The target is molybdopterin molybdenumtransferase from Bacillota, or possibly one domain of it: MRVVRTNQAVGMVLGHDITEIVPNVFKGVAFKKGHVIKEEDVERLLRIGKEHVYVFQLKPDELHEDDAAIQLGELACGEGVYFTEPSEGKINIVAKHRGLLKINKELLEEINDLGEICLATIHGNRRIDKDGLIGGCRVIPLTIPKQKISEAKAILKDAKPMIEVKSFKPLKTAIIVTGSEVYKGRIEDKFGPVVEKKIEAYDSDVIYKTIVPDELDRIKETVLRCKDKGAELIIVTGGMSVDPDDKTPGAIKAAGAEIISYGTPVLPGAMLLVGYIEGIPIFGLPGCVMFSHTTAFDILLPRVFAGERIVRRDITRMGYGGQCLKCQSCSFPDCHFGKC

The starting design is a minibinder of 93 residues: NSEWQTVTFQLDSDGDDTYELEVDDYFYEWFKFKSGDNTYKVTIQLNEDGELKIIFDKNGEKVDEYKKKIDPGSYKVKVLRKGNKVIVKIKKI

Modelled complex:
Amino acid sequence: MRVVRTNQAVGMVLGHDITEIVPNVFKGVAFKKGHVIKEEDVERLLRIGKEHVYVFQLKPDELHEDDAAIQLGELACGEGVYFTEPSEGKINIVAKHRGLLKINKELLEEINDLGEICLATIHGNRRIDKDGLIGGCRVIPLTIPKQKISEAKAILKDAKPMIEVKSFKPLKTAIIVTGSEVYKGRIEDKFGPVVEKKIEAYDSDVIYKTIVPDELDRIKETVLRCKDKGAELIIVTGGMSVDPDDKTPGAIKAAGAEIISYGTPVLPGAMLLVGYIEGIPIFGLPGCVMFSHTTAFDILLPRVFAGERIVRRDITRMGYGGQCLKCQSCSFPDCHFGKC
Amino acid sequence: NSEWQTVTFQLDSDGDDTYELEVDDYFYEWFKFKSGDNTYKVTIQLNEDGELKIIFDKNGEKVDEYKKKIDPGSYKVKVLRKGNKVIVKIKKI
């Protein structure tokens, strides 16, 4: 990049944005970096006070950093994702709407391995809000060969989107609270309200809640009743330990559920049960859900609301990053917890 | 020779729904439903002190309730929506 007199810059490429400031009227970009200077532009540049400009010759087989970033953004952004106008060669990748963030880590690594490309993201498999920052993209040099971007295109040609946000779908939810003392009315149910708030955070309704004693047949019958009454998500709280009086895992199995996992490599939340009964997701929640702000349940819940079927590999992967640090002020999902 | 005991609550609009359950000893149930622009909840409980409560909430606030002391035992409970009413029927079995 070199400095030339404005009247000698025709046909050259601007190396920086040029801002026009009219005192007490406005401030805005008059010419963007990457603009090819034309004869008619010279008068306006001089009126702005630009006697000299920073320019360079862009080779025909090269892209300016801004244009490279735009092309990379178009390649990386799938459904539910957009990117910003470049600023000094960088774009931001942003969520269009609330949902489950999905990122293809293998494609991300392949694109970055091309060299001179920087595509950086947050972790996927988490809830993200509208306008939430997902990542950024730029190239390292001021100009990059067009062939490098073509190589990136070839990697992504037939692949699924590298970055997408899947919308949440409301699920009619039933909650079964277990516990003989709560059932008898001797103590207040504290489990149900905690779960209800977590479900409502996904714009979903809890349409039915019941309290049952710690008895296998009663829990089983109640699970089946929730299914028959049109529940699309069933949550059974309590009774999840190996204690002989804890009947919930056995009752869920006896109701005919396919158990994906009883136990997760996540702390807190290790005793979580995940399963399906005739395609309806069902969770057995351990007591830590009442006391910990975030558990294995919170890690999996957004995937269920995004319509993803949980498989065993999804659970086993959670061990890497599965230890909550019990931060003084919880910022989940803006932390490492539950990201593999 | 047992007879149904009936409790009725008013709604803002018409609809039909039917729920039936059989309960034993102590119980706690609630159902949520929408009628017009409003969300209603009917809570039915019997605690160990023999206090039967039927609580009717509109948009998260209690607007009516029914209390009666009864014996613990096996009960058949029906919750019916007929027109602009919610009807709760309770019978000892």

The site on the target includes a strand running from Tyr208 through Lys209 and Thr210 to Ile211, entered by a loop bearing Asp205, Val206 and Ile207. Helices contribute Tyr183, the acidic Glu196 and Glu200, and the basic Lys184, Arg218, Arg225 and Lys229, while another loop adds Gly185 and Arg186. Every structure and every statement about binding here is a computed prediction, not a measurement.

The first round pairs F27L with Y28R, and the combination is predicted to be damaging. Adjacent aromatic residues in the binder's third strand give way to an aliphatic side chain and a cation. Neither design can be placed reliably on the target, so no contact accounts for the difference. The starting design remains the incumbent, the best so far and the one that receives the next edits.

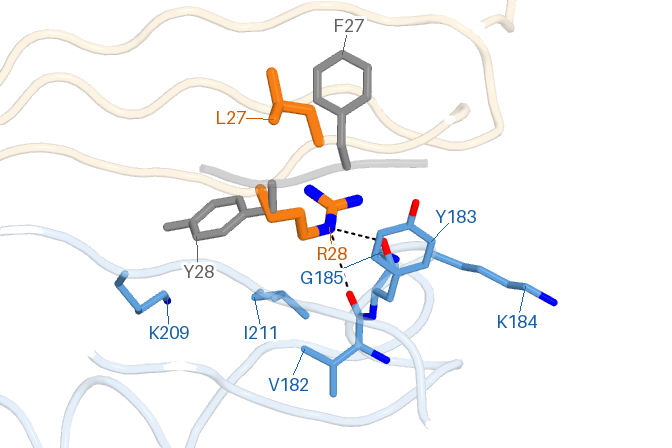
Binder edits F27L and Y28R near target Tyr183, Lys184, Lys209 and Ile211, with old side chains in gray, new ones in orange and target residues in blue. Here and below, any dashes link polar atoms that lie close in one sampled model; a bond that most other predictions lack is treated as absent in the text.

D24E and K32I, in round two, are predicted to be deleterious. One lengthens an acid in the binder's second strand, and the other replaces a flexible cation in the third with a branched hydrocarbon. The binding geometry stays uncertain, and both edits are dropped.

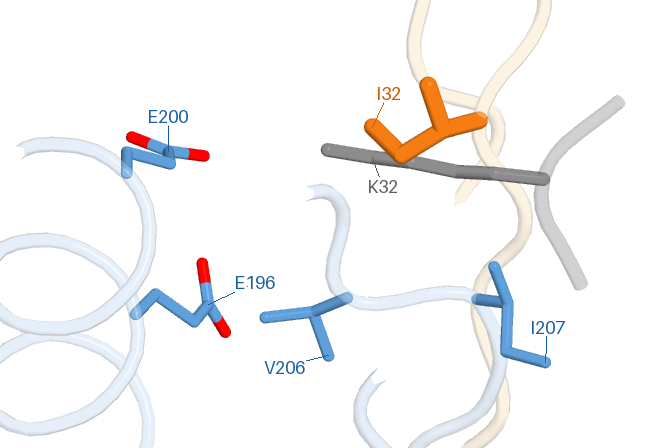
Binder edit K32I with target Glu196, Glu200, Val206 and Ile207.

Round three combines Y28G, E29A, W30L and E48D, a set predicted to be damaging. The binder's third strand loses two aromatic side chains and a charge, and a loop acid shortens. Glycine generally suits strands poorly, which may contribute, but there is no dependable model of either complex to consult.

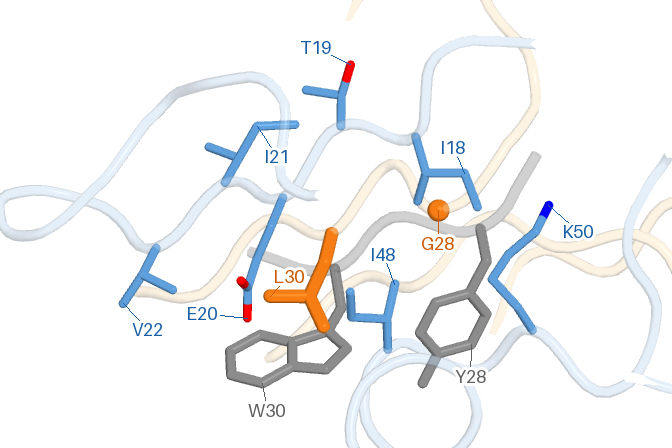
Binder edits W30L and Y28G near target Ile18, Glu20, Ile21 and Lys50, with the old binder laid onto the new pose.

In round four, W30L and F31K are together predicted to be deleterious. Leucine keeps binder position 30 hydrophobic with less bulk, while lysine puts a charge where a phenyl ring stood. With the interface unresolved, the cost cannot be assigned to either edit.

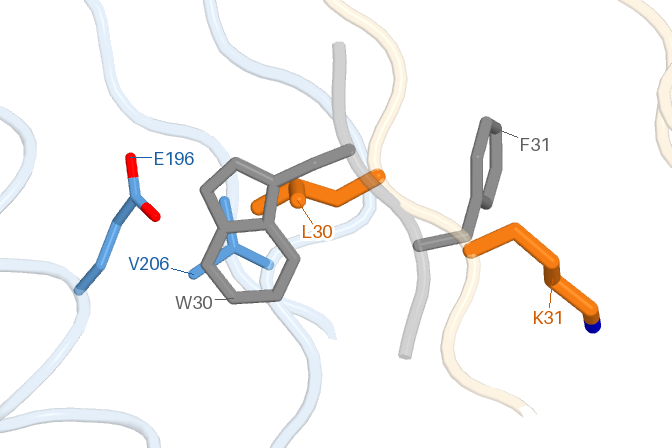
Binder edits W30L and F31K near target Glu196 and Val206, with the old binder laid onto the new pose.

Round five brings Y26I and W30I, which are predicted to be damaging. Isoleucine replaces an aromatic residue in both a binder loop and the third strand, exchanging flat rings for compact branches. No trustworthy docking emerges to explain the result.

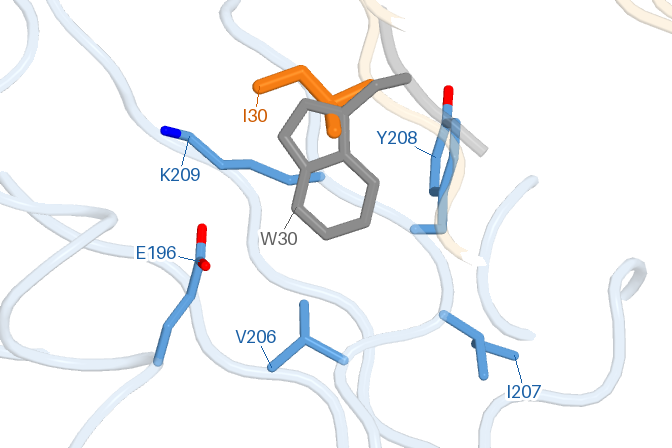
Binder edit W30I with target Glu196, Val206, Tyr208 and Lys209.

Made alone in round six, Y28V is predicted to be deleterious. Valine is ordinarily at home in a strand, so the loss suggests that the ring or hydroxyl of binder Tyr28 has value, although the placement is too uncertain to show why. The starting design is still the incumbent.

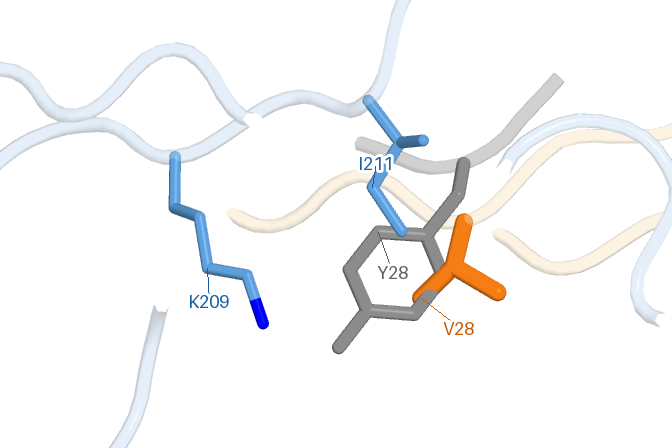
Binder edit Y28V with target Lys209 and Ile211.

Round seven introduces Q10E and N47A, and the pair is predicted to be advantageous. The binder now takes a well-defined position on the target. Its Glu10, in the first strand, makes no consistent contact, and its Ala47, in a loop, only grazes target Lys184 and Gly185. A smaller side chain may let that loop settle against the target, but the effects of the two edits cannot be separated. Both pass into the new incumbent.

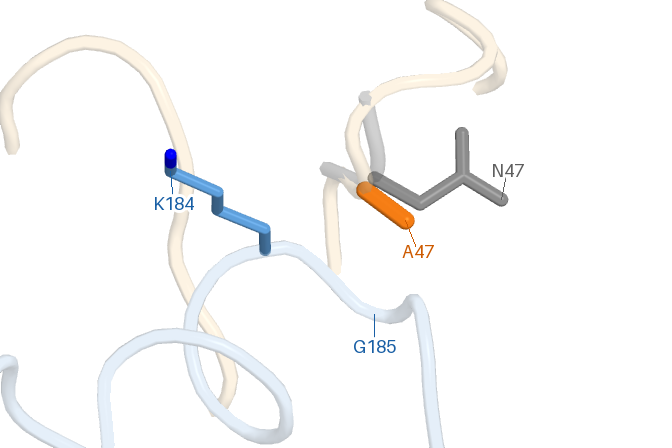
Binder edit N47A with target Lys184 and Gly185.

The edits of round eight, D25E, Y28W, A47V and E48D, are predicted to be damaging. In the incumbent, binder Tyr28 lies against target Lys209 and Ile211 and shares a backbone hydrogen bond with the latter. Binder Glu48 bonds backbone to backbone with target Lys184 and forms a salt bridge with Arg186, whereas binder Asp25 has no regular partner. The variant loses its defined placement. Extra bulk at positions 28 and 47, or an acid too short to reach the arginine, could be responsible.

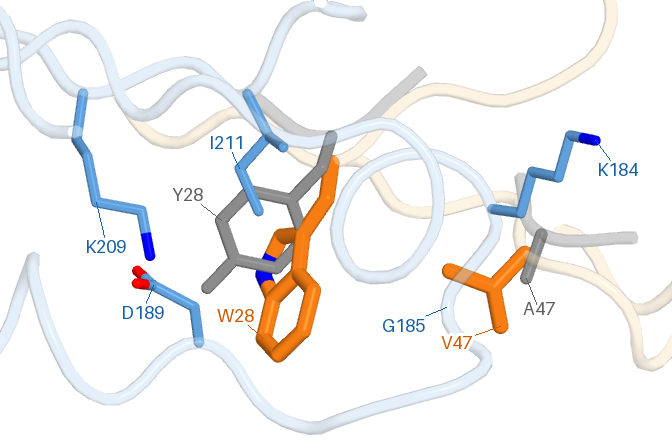
Binder edits Y28W and A47V with target Lys184, Gly185, Lys209 and Ile211.

Y28G with W30F, in round nine, is predicted to be strongly deleterious. The incumbent's Trp30 rests against target Glu196, Val206, Tyr208 and Lys209, and its backbone hydrogen-bonds to that of Lys209. With binder Tyr28, it thus pairs the third strand alongside the target's strand. The variant no longer docks convincingly, perhaps because glycine removes a ring and loosens the backbone just where pairing needs it extended.

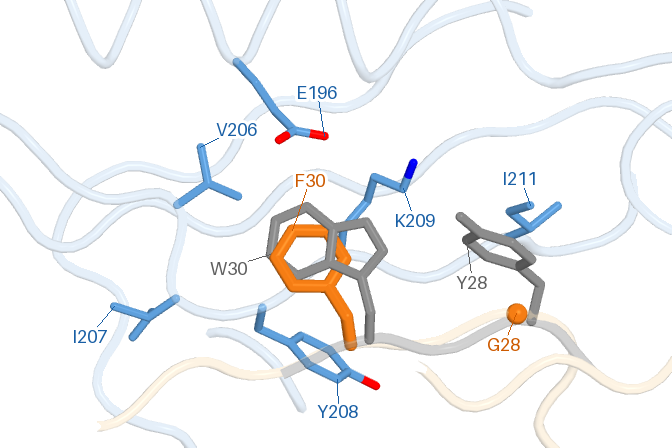
Binder edits Y28G and W30F with target Glu196, Tyr208, Lys209 and Ile211.

Round ten makes the single edit W30E, which is predicted to be strongly beneficial. Binder Glu30 gives up the broad contact of the indole but keeps the backbone hydrogen bond to target Lys209, still lies against that residue, and now forms a salt bridge with it. Nearby, binder Lys32 comes against target Ile207, while binder Glu29 loses its close fit with target Thr210. The likely inference is that pairing with the lysine's charge is worth more than covering it with a ring, even though the like charge of target Glu196 is close by. This variant becomes the incumbent.

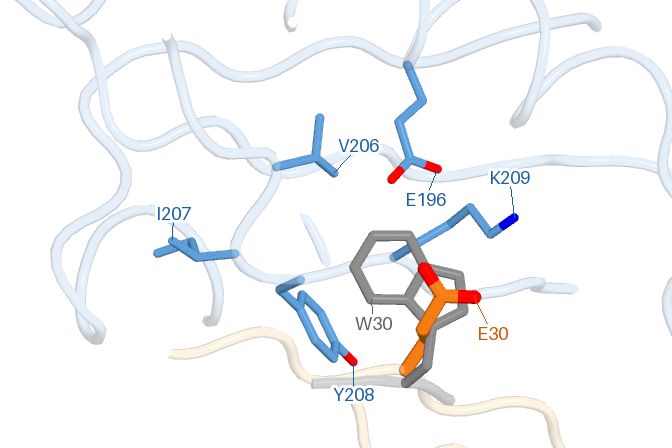
Binder edit W30E with target Glu196, Val206, Tyr208 and Lys209.

In round eleven, D17E and V86L are predicted to be advantageous. Each adds one carbon, in the binder's second and eighth strands respectively. Neither position holds a contact with the target before or after, so the interface offers no explanation. Both edits are kept.

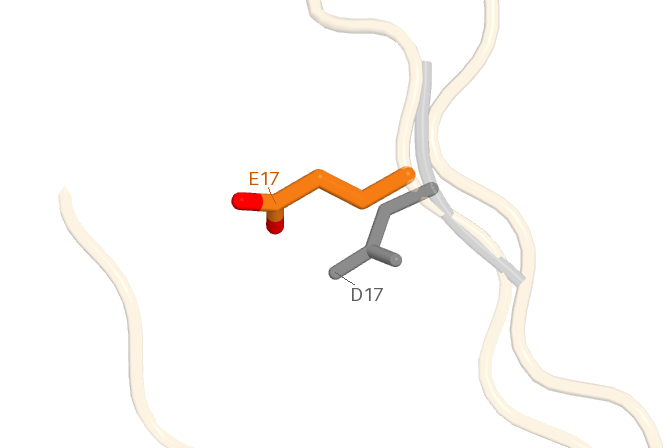
Binder edit D17E, with no target residue near enough to be drawn.

Round twelve gathers Y19F, D37G, L46F and V77I, and the group is predicted to be beneficial. Binder Phe19, in the second strand, meets target Lys229 as the tyrosine does, which suggests that the hydroxyl is dispensable there. The other positions have no lasting contact with the target. They may act through the binder's own fold, but the contacts leave the gain unexplained. All four edits enter the incumbent.

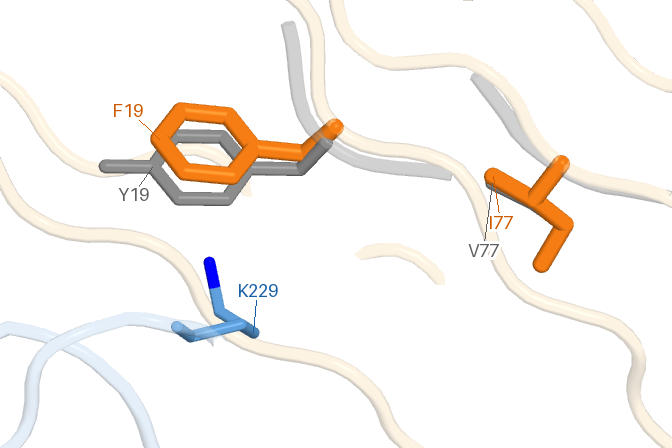
Binder edits Y19F and V77I, with target Lys229.

D25L and Y26W follow in round thirteen and are predicted to be severely damaging. In this binder loop, Asp25 only brushes target Tyr183, while Tyr26 nestles against target Tyr183 and Lys184 and makes a backbone hydrogen bond to the former. Trp26 preserves those contacts, and Leu25 adds its own backbone hydrogen bond to Tyr183. No lost contact accounts for so large a penalty, though a bulkier, more hydrophobic loop may be less comfortable in this conformation. The incumbent stands.

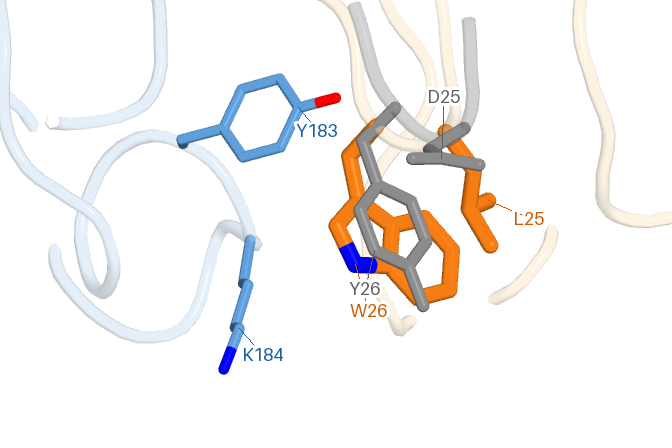
Binder edits D25L and Y26W with target Tyr183 and Lys184.

Round fourteen couples F27N to E30I, a change predicted to be highly deleterious. Binder Phe27 makes only glancing contact with target Tyr183, but binder Glu30 supplies the salt bridge to target Lys209, which isoleucine cannot form. The variant has no reliable placement. Loss of the ion pair is a plausible cause, and asparagine, a weak strand former, may add to it.

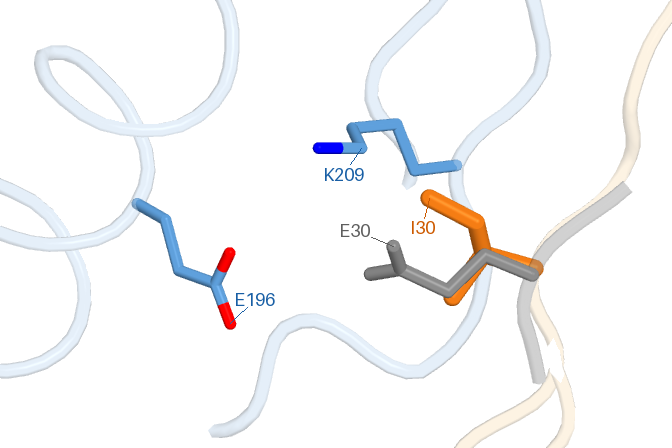
Binder edit E30I near target Glu196 and Lys209, with the variant laid onto the earlier design's pose.

For round fifteen the edits are D25Y and K32Y, and they are predicted to be damaging. Binder position 25 skims target Tyr183 with either side chain. Binder Lys32 forms salt bridges with target Glu196 and Glu200, and tyrosine trades these for a hydrogen bond to Glu196 and contact with target Val206, Ile207 and Tyr208. The backbone bond to Ile207 survives, and binder Lys34 gains close contact with target Asp205. The added surface apparently fails to repay the lost charge pairing, although the loop edit may share the cost.

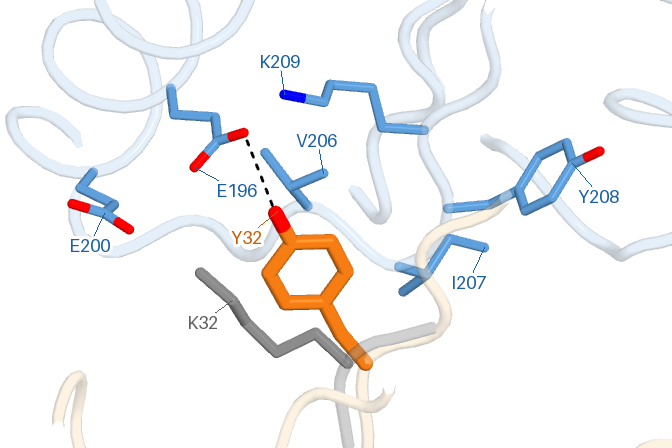
Binder edit K32Y with target Glu196, Glu200, Val206, Ile207 and Tyr208.

Taken together, D24P, E29D, E30T and A47K in round sixteen are predicted to be strongly deleterious. Binder Pro24 meets target Arg218 but lacks the backbone hydrogen bond that Asp24 makes to target Tyr183. Binder Asp29 retains the hydrogen bonds to target Tyr208 and Thr210, and binder Lys47 lies more fully against target Lys184 and Gly185 than alanine does. Binder Thr30 keeps its backbone bond to target Lys209 but forfeits the salt bridge. The unedited binder Tyr28 also loses its contact with Lys209 and its backbone hydrogen bond to Thr210. A weaker hold around Lys209 may explain part of the decline, as may a new cation beside target Lys184.

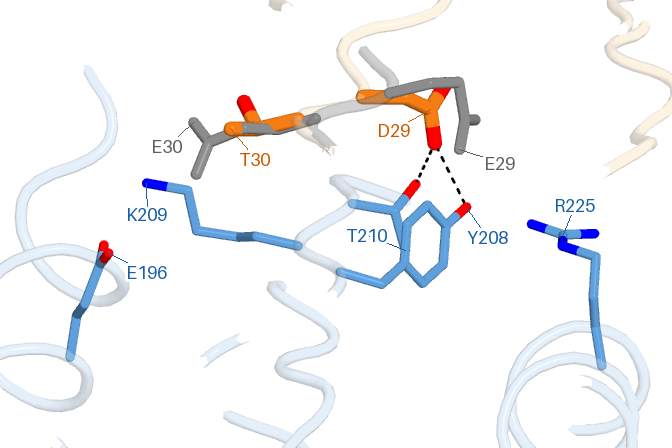
Binder edits E29D and E30T with target Glu196, Tyr208, Lys209, Thr210 and Arg225.

Round seventeen applies F27L and F31Q, which are predicted to be severely damaging. Binder Leu27 sits more snugly against target Tyr183, binder Gln31 still meets target Tyr208, and binder Lys32 gains contact with target Asp205. In the binder's second strand, however, Phe19 and Leu21 part from target Lys229 and Arg225 respectively. The ring of Phe31 may support this nonpolar patch in a way an amide cannot, though its edit is not tested alone. Neither edit is retained.

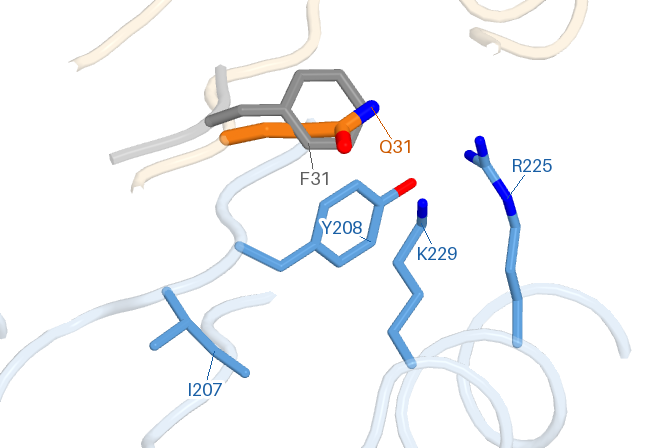
Binder edit F31Q with target Ile207, Tyr208, Arg225 and Lys229.

The best design overall is the incumbent from round twelve, which carries Q10E, D17E, Y19F, W30E, D37G, L46F, N47A, V77I and V86L. Together these edits are predicted to be highly advantageous relative to the start, and the interface is modelled with confidence.

Its sequence is: NSEWQTVTFELDSDGDETFELEVDDYFYEEFKFKSGGNTYKVTIQFAEDGELKIIFDKNGEKVDEYKKKIDPGSYKIKVLRKGNKLIVKIKKI

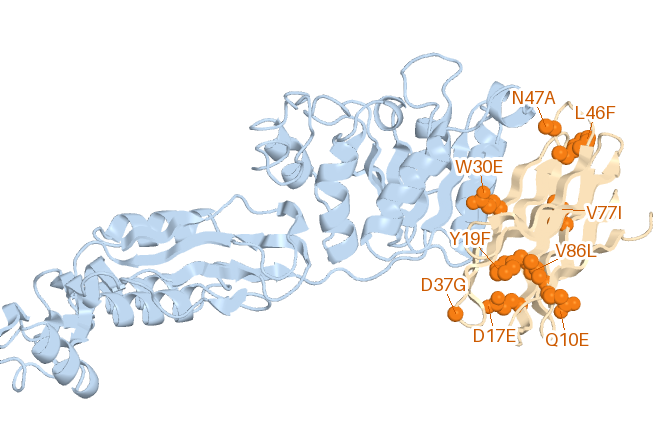
The whole final complex, with the target in pale blue, the binder in pale orange and the side chains that differ from the start as orange spheres.

The predictions favor a binder that lays a strand alongside the target's, with backbone hydrogen bonds from binder positions 28, 30 and 32 to target Ile211, Lys209 and Ile207. Along that strand they favor complementary charges. The clearest case, isolated by a single edit, is binder Glu30 facing target Lys209. Binder Lys32 answers target Glu196 and Glu200, binder Lys34 answers target Asp205, and, from a loop, binder Glu48 reaches target Arg186.

Around these ion pairs, the favored binder keeps Tyr28 over target Lys209 and Ile211, Phe31 against target Tyr208, and an acid at position 29 to hydrogen-bond with target Tyr208 and Thr210. Its nonpolar Phe19 and Leu21 lie against target Lys229 and Arg225, its Asp24 and Tyr26 engage target Tyr183, and its small Ala47 sits beside target Gly185.

The predictions disfavor replacing binder Tyr28, putting an uncharged residue at position 30 or 32, making position 31 polar, and enlarging the loop residues at 25, 26 or 47, though most of these cautions rest on combined edits. At this site, added contact alone is a poor guide, and the preferred side chains are those that preserve the strand pairing and match the charges beside it.